The target is PTS sugar transporter subunit IIB: MIRIGLFNGGSMSDLMLLEKMGKYARENGVEAEIRGYAISEIENEVENIDVALLAPQLKFEMSSAQPLCIAKGVSMEVISAIDYRKMDGKKVLDDAIKLANTPTD

The starting binder is a nanobody, numbered sequentially along its chain: QVKLQQSGGGLVQPGGSLRLSCAASESIFGVYEEGWYRQAPGNQRELVATINNGGIPNYADSVKGRFTISRDNAKNTVYLQMNNLEPGDTAVYYCNLLWFRSPNTIVTYWGQGTQVTVSS

Predicted structure:
Amino acid sequence: MIRIGLFNGGSMSDLMLLEKMGKYARENGVEAEIRGYAISEIENEVENIDVALLAPQLKFEMSSAQPLCIAKGVSMEVISAIDYRKMDGKKVLDDAIKLANTPTD
Amino acid sequence: QVKLQQSGGGLVQPGGSLRLSCAASESIFGVYEEGWYRQAPGNQRELVATINNGGIPNYADSVKGRFTISRDNAKNTVYLQMNNLEPGDTAVYYCNLLWFRSPNTIVTYWGQGTQVTVSS
Repeated sequence: MIRIGLFNGGSMSDLMLLEKMGKYARENGVEAEIRGYAISEIENEVENIDVALLAPQLKFEMSSAQPLCIAKGVSMEVISAIDYRKMDGKKVLDDAIKLANTPTD
Repeated sequence: QVKLQQSGGGLVQPGGSLRLSCAASESIFGVYEEGWYRQAPGNQRELVATINNGGIPNYADSVKGRFTISRDNAKNTVYLQMNNLEPGDTAVYYCNLLWFRSPNTIVTYWGQGTQVTVSS
């Protein structure tokens, strides 16, 4: 089970992206948990995820958020603005899986 | 964590029947959609049947009229009744749950797979 955290303000766009990611995980035979979080939750929730995805509109939060993730062995990356706008659930999911399988430094 | 345990596969002659079972380790009440997928060697995994939380089934064209998906919430089990089996139905069959555990959380679970072989 891969646990993916999507960090944003909980917009409707995030719910649609979560649904598309879940459906593509099903289609690709992936066992996954994909949960949306507010960025303010990250310190308390980082232990509950294997990989963190930051919505592109929050990219400036990366410098403060990523060290909290790395301290717990969790990689964090910003979702590309193009993938986010397109709601490309497969691409976002595939990138998250690759990131989760990459050792943190 | 939900665990899915599959059973009911095997070897059958063309025209025969099998019933696949997928038992969940927890209550499946409120699961968004349960499904059966299959994968033959050299092929991509393909949808066979789904049933949503309203009890409405959907079938791939290749199995429509021969296969029936059902759910027993009291037993936390999803079934696939397969009738009039053909050699083209030979595959590993996987059950799946797609679940919105909360408004902002989606989870997928997979069974271990069950071989179905239809020999001519």

All structures and outcomes here are computed rather than measured, with binding judged from the interfaces of predicted complexes.

The first round tests N104D in the binder's CDR3 loop, where N104 hydrogen-bonds to the backbone of target G36 through both its main chain and its side chain. Compared with the parent sequence, does the N104D version have improved predicted binding?

No, predicted binding declines, and N104 stays. The variant cannot be placed on the target with confidence. Aspartate resembles asparagine in size, but it is charged and its side chain cannot donate a hydrogen bond, which probably makes it a poorer partner for the target's backbone.

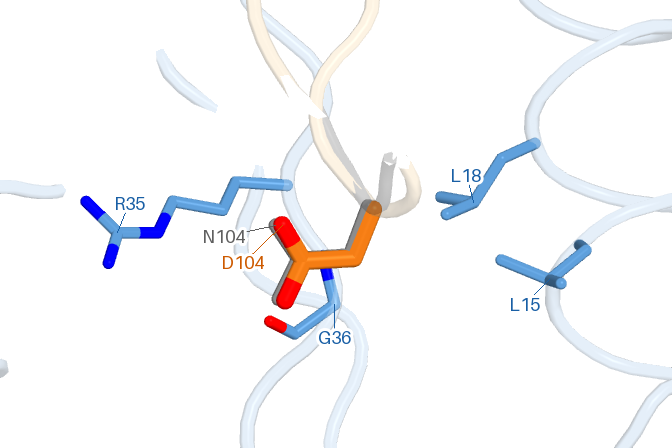
N104D is shown near target R35 and G36, with the old side chain gray, the new one orange and target residues blue. Each close-up shows one of several predicted models, with close polar atoms joined by dashes; the text counts only contacts that most of the models share.

Binder I106 rests against target L18, G22 and I34, and its backbone hydrogen-bonds to that of I34. Would the I106E variant be expected to bind less well than the parent sequence?

Yes, far less well in the prediction, so the mutation is dropped. No reliable bound arrangement emerges. A likely reason is that glutamate would have to shed water to enter a nonpolar patch that offers nothing to balance its charge.

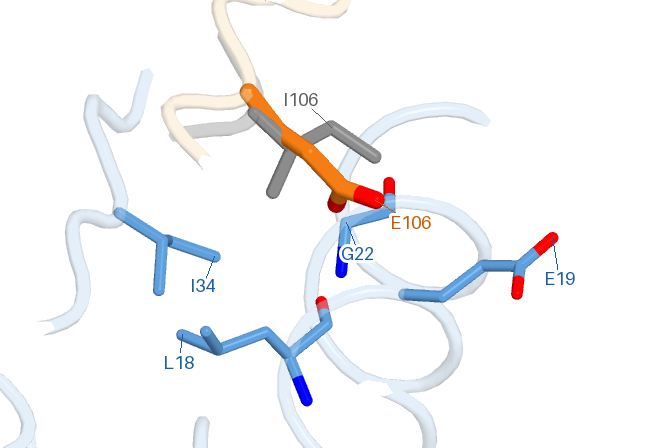
I106E is shown with target L18, E19, G22 and I34.

Binder T108 touches target G22, hydrogen-bonds through its side chain to the backbone of target V30 and A32, and pairs main chain to main chain with A32. If T108P were adopted, would it be worth keeping for binding?

No, predicted binding falls sharply with it, and the modelled complex becomes uncertain. Proline has no backbone NH and restricts the chain's shape, so it probably disrupts the pairing with target A32.

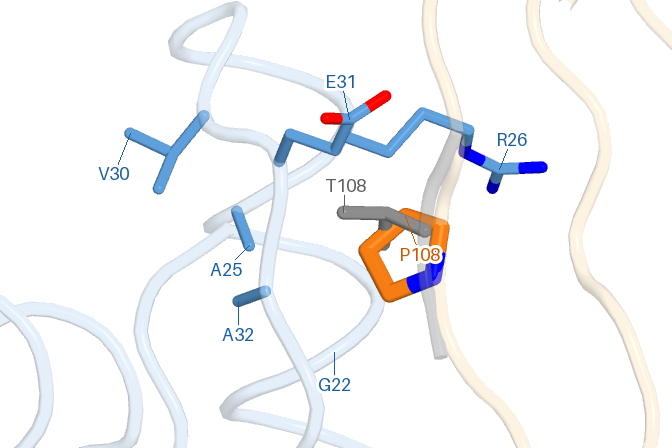
T108P is overlaid on the parent's pose near target G22, V30 and A32.

Binder L98 lies against G22, K23 and R26 on a target helix. Does L98M reduce how well the binder is predicted to hold onto the target?

No, the predicted hold becomes firmer, and L98M enters the parent sequence. M98 touches the same residues, but contacts shift elsewhere: binder R101 gains a salt bridge with target E33, and binder I106 trades target G22 and I34 for E19. Unbranched, flexible methionine may let the loop settle differently against the helix.

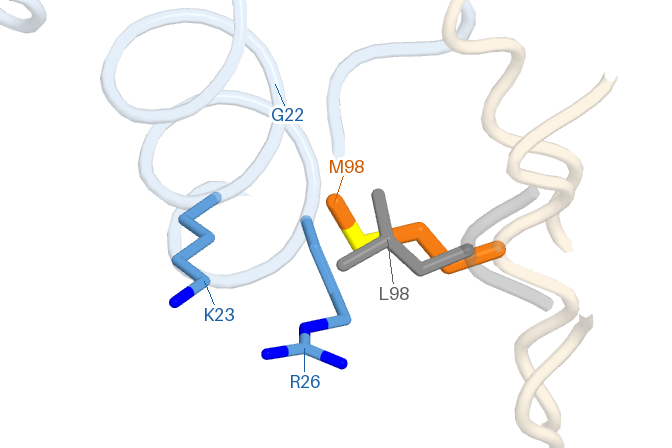
L98M is shown against target G22, K23 and R26.

In the new parent sequence, binder T108 still hydrogen-bonds to the backbone of target V30 and A32. Following T108R, how does the binder compare with that parent?

It is predicted to bind far worse, and T108 stays. There is no dependable model of the new contacts. Arginine is probably too long and too highly charged for a site tucked so close to the target's helix and backbone.

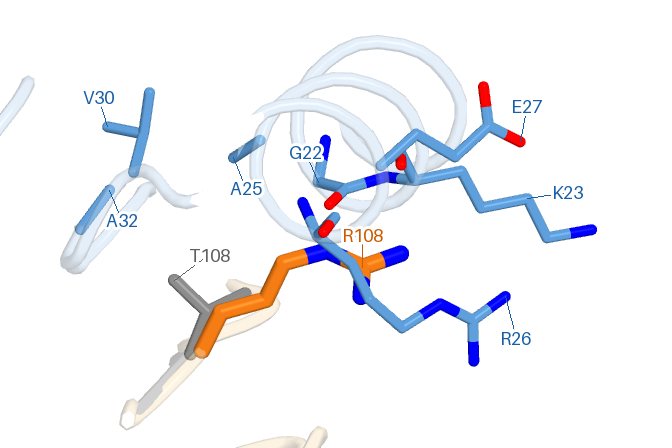
T108R is overlaid on the parent's pose near target A25, R26, V30 and A32.

The next round tests R101W, replacing the binder arginine that forms a salt bridge with target E33. Which is predicted to bind more strongly, the variant or the parent sequence?

The parent sequence is, by a wide margin, and it keeps R101. W101 only grazes target E33 and R35. The mutation seems to give up a favorable charge pair without finding a surface on which to bury the large ring.

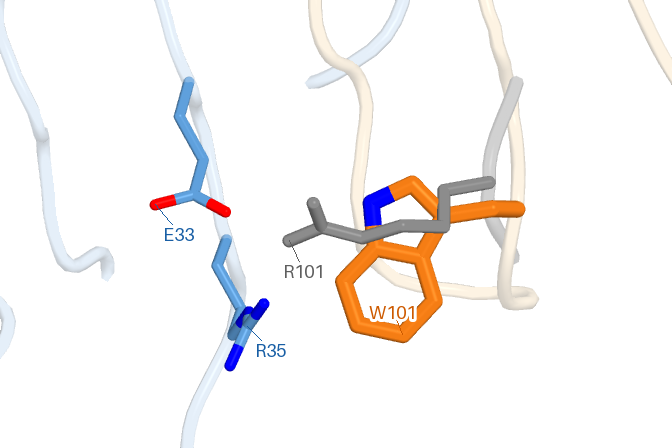
R101W is shown beside target E33 and R35.

Binder Y109 leans on target M1. Does the Y109F version improve on the predicted binding of the parent sequence?

No, predicted binding is on a par, and Y109 is retained. F109 also leans on target M1, which suggests that the aromatic ring supplies the contact and the tyrosine hydroxyl adds little.

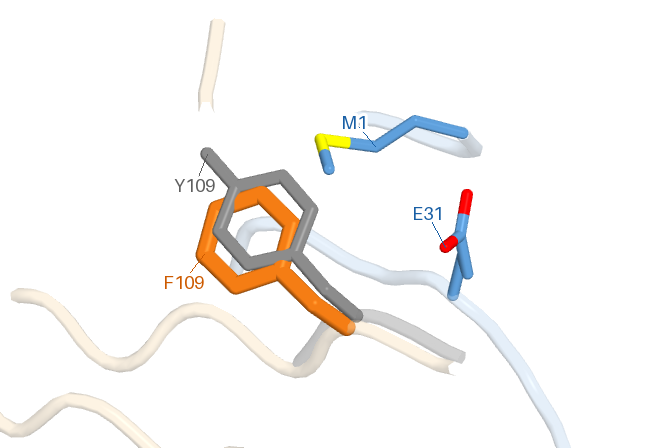
Y109F is shown with target M1 and E31.

Binder I106 now touches target L18 and E19 while keeping its backbone bond to target I34. Would the I106V variant be expected to bind less well than the parent sequence?

No, it is predicted to bind better, and the parent sequence becomes L98M+I106V. V106 keeps the backbone bond and nestles against target L18, G22 and I34, leaving E19. Valine is still nonpolar and branched at the beta carbon, but being one carbon smaller, it may sit more easily between the target's helix and strand.

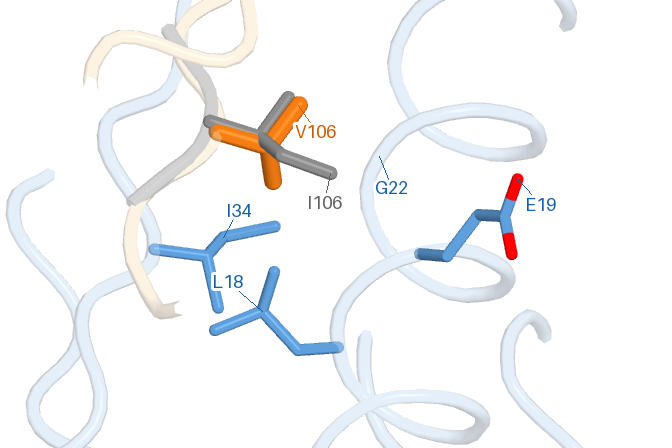
I106V is shown among target L18, E19, G22 and I34.

Y109P replaces the binder ring that rests on target M1. Would this mutation be worth keeping for binding?

No, predicted binding declines with it. P109 touches target E31 instead, and binder T108 regains contact with target G22. However, binder V107 leaves target M1, and the backbone of binder W110 loses its hydrogen bond to target E31. Proline appears both to remove the ring contact and to disturb the neighboring chain.

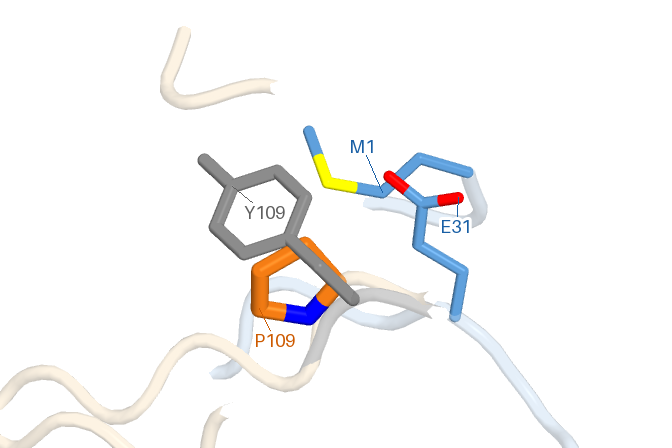
Y109P is shown near target M1 and E31.

Y109D puts an aspartate at the same binder position, where tyrosine meets target M1. Does it reduce the binder's predicted hold on the target?

Yes, the predicted hold is greatly reduced, so tyrosine stays. The binder no longer takes up a well-defined position. Aspartate offers little nonpolar surface to target M1, and its charge may be repelled by nearby target E31.

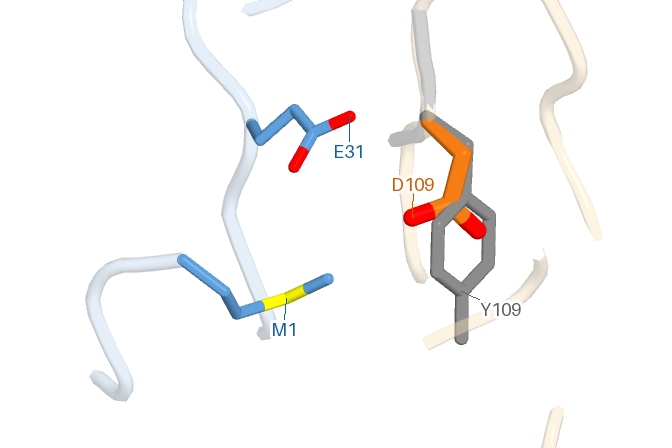
Y109D is overlaid on the parent's pose beside target M1 and E31.

Binder V106 fits against target L18, G22 and I34 and pairs with the backbone of I34. Following V106L, how does binding compare with that of the parent sequence?

It is predicted to be far worse, and V106 remains. L106 preserves the backbone bond, but its side chain meets only target G22. Binder M98 loses target R26, while binder T105 and T108 pick up target E33 and G22, respectively. Since isoleucine is tolerated and valine preferred, shape seems to matter here: leucine branches farther from the backbone and probably fits the groove poorly.

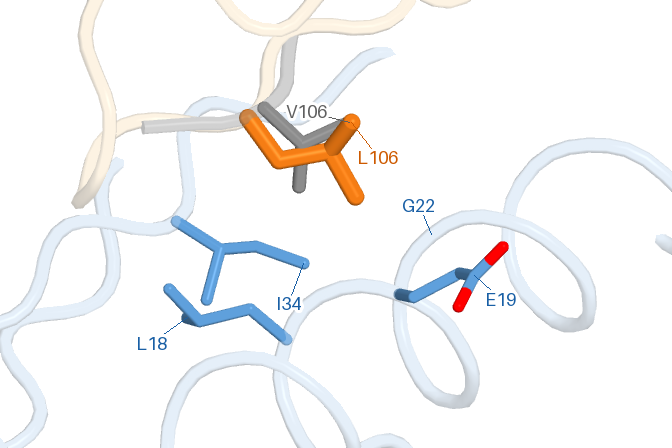
V106L is shown with target L18, E19, G22 and I34.

Binder V107 contacts target M1 and E33. When V107F is ranked against the parent sequence, which binds more strongly in the prediction?

The parent sequence is predicted to bind much more strongly, so V107 is kept. F107 still touches target E33 but not M1, and the salt bridge from binder R101 to target E33 disappears. The bulky ring may crowd that charge pair apart, echoing the loss seen with R101W.

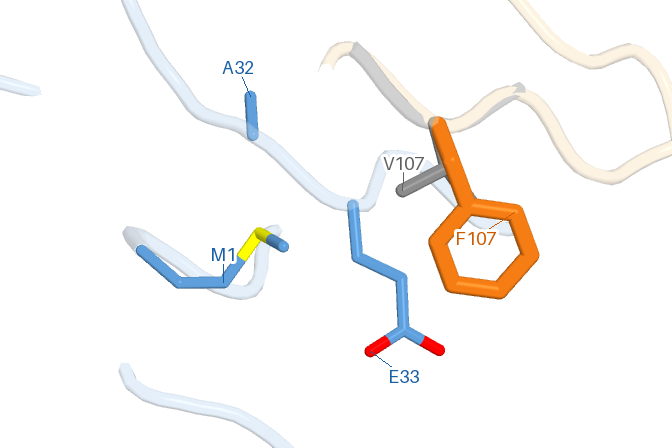
V107F is shown beside target M1, A32 and E33.

Binder P103 makes only glancing contact with target L15. Compared with the parent sequence, does the P103L version have improved predicted binding?

No, predicted binding declines steeply, and proline stays. L103 also just brushes target L15, so the contacts do not explain the result. One possibility is that proline's rigidity helps shape the CDR3 turn leading into the target-facing strand.

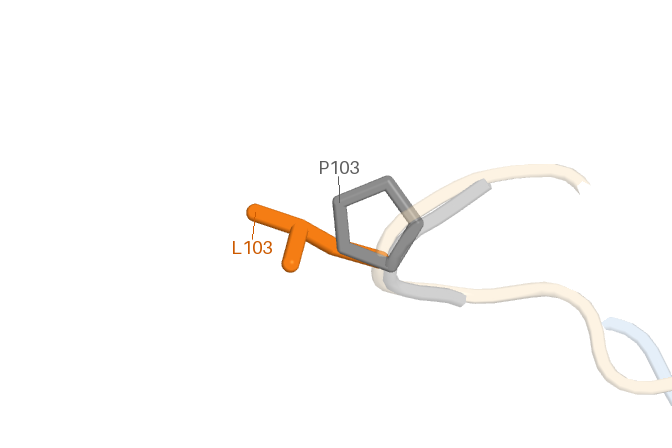
P103L is shown in close-up, with no target residue near enough to be drawn.

Binder T105 lies against target R35. Would the T105G variant be expected to bind less well than the parent sequence?

Yes, it is predicted to bind much less well and is set aside. Its placement on the target is unreliable. Glycine removes the side chain that meets target R35, and its flexibility probably loosens a segment that beta-branched threonine helps keep extended.

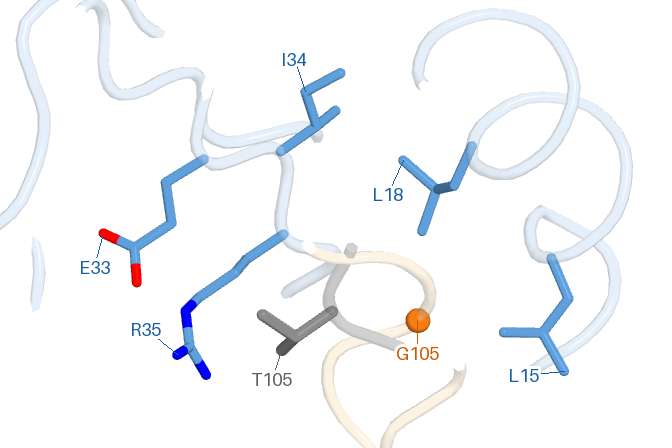
T105G is shown near target E33, I34 and R35.

Binder T108 uses its hydroxyl to bond to the backbone of target V30 and A32, alongside its main-chain bond to A32. If T108V were adopted, would it be worth keeping?

Yes, predicted binding improves with it, and the parent sequence becomes L98M+I106V+T108V. V108 keeps the main-chain bond and presses against target G22, A25 and R26, while binder V107 loses touch with target M1. Valine has nearly the shape of threonine, with a methyl in place of the hydroxyl. The added packing on the helix apparently outweighs the lost side-chain hydrogen bonds.

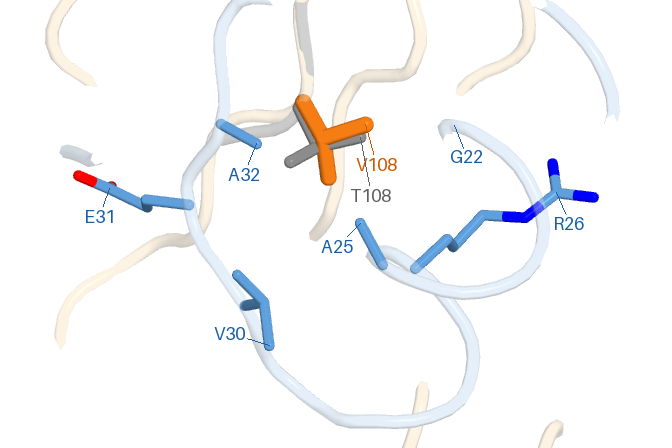
T108V is shown with target G22, A25, R26 and A32.

N53, in the binder's CDR2, has no consistent contact with the target. Does N53G weaken the binder's predicted hold?

No, the predicted hold is essentially unaffected, and the parent sequence keeps N53. G53 makes no lasting contact either, so this side chain probably contributes little to the interface.

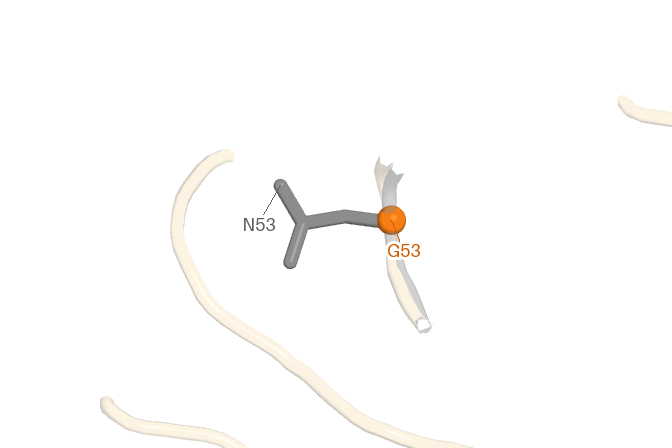
N53G is shown in close-up, with no target residue in drawing range.

Y32, in the binder's CDR1, also lacks a consistent target contact. Following Y32I, how does the binder compare with the parent sequence?

It is predicted to bind worse, so Y32 stays. I32 reaches target E19, and binder T105 gains target E33. Meanwhile, binder M98 loses target R26, and binder V106 loses target G22 and I34. The new contact at the edge seems to come at the cost of more valuable packing in the center.

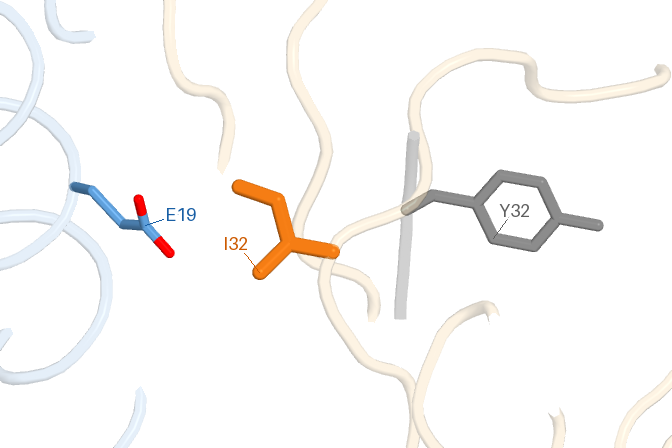
Y32I is shown beside target E19.

The best design overall is L98M+I106V+T108V, which has a confidently modelled interface and is predicted to bind far better than the starting nanobody: QVKLQQSGGGLVQPGGSLRLSCAASESIFGVYEEGWYRQAPGNQRELVATINNGGIPNYADSVKGRFTISRDNAKNTVYLQMNNLEPGDTAVYYCNLMWFRSPNTVVVYWGQGTQVTVSS

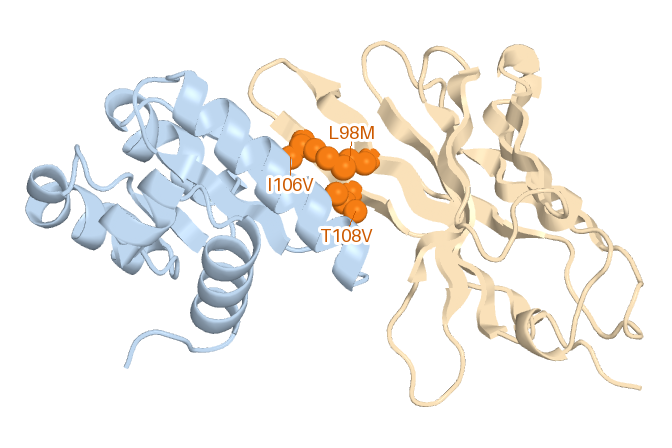
The whole final complex is shown with the target pale blue, the binder pale orange and the side chains changed by L98M+I106V+T108V as orange spheres.

For this target, the predictions favor a CDR3 that runs alongside the target's strand, with binder positions 104, 106 and 108 bonding backbone to backbone with target G36, I34 and A32. Small, nonpolar, beta-branched side chains suit 106 and 108, where valine fares best among those tried, and flexible methionine suits 98 against the helix. The predictions also favor keeping the binder's asparagine at 104, proline at 103, threonine at 105 and compact valine at 107, with arginine at 101 for target E33 and an aromatic ring at 109 for target M1. Target R26 is surrounded by binder E33, which forms a salt bridge with it, and by binder Y37, N96 and W110, although no round tests those positions.

The predictions disfavor acidic residues at binder positions 104, 106 and 109, proline at 108 or 109, and glycine at 105. They also disfavor side chains of a different shape or greater bulk in key places: leucine at 103 or 106, phenylalanine at 107, arginine at 108 and tryptophan at 101. Overall, they reward modest changes that refine the fit while preserving the backbone pairing and the salt bridge to target E33.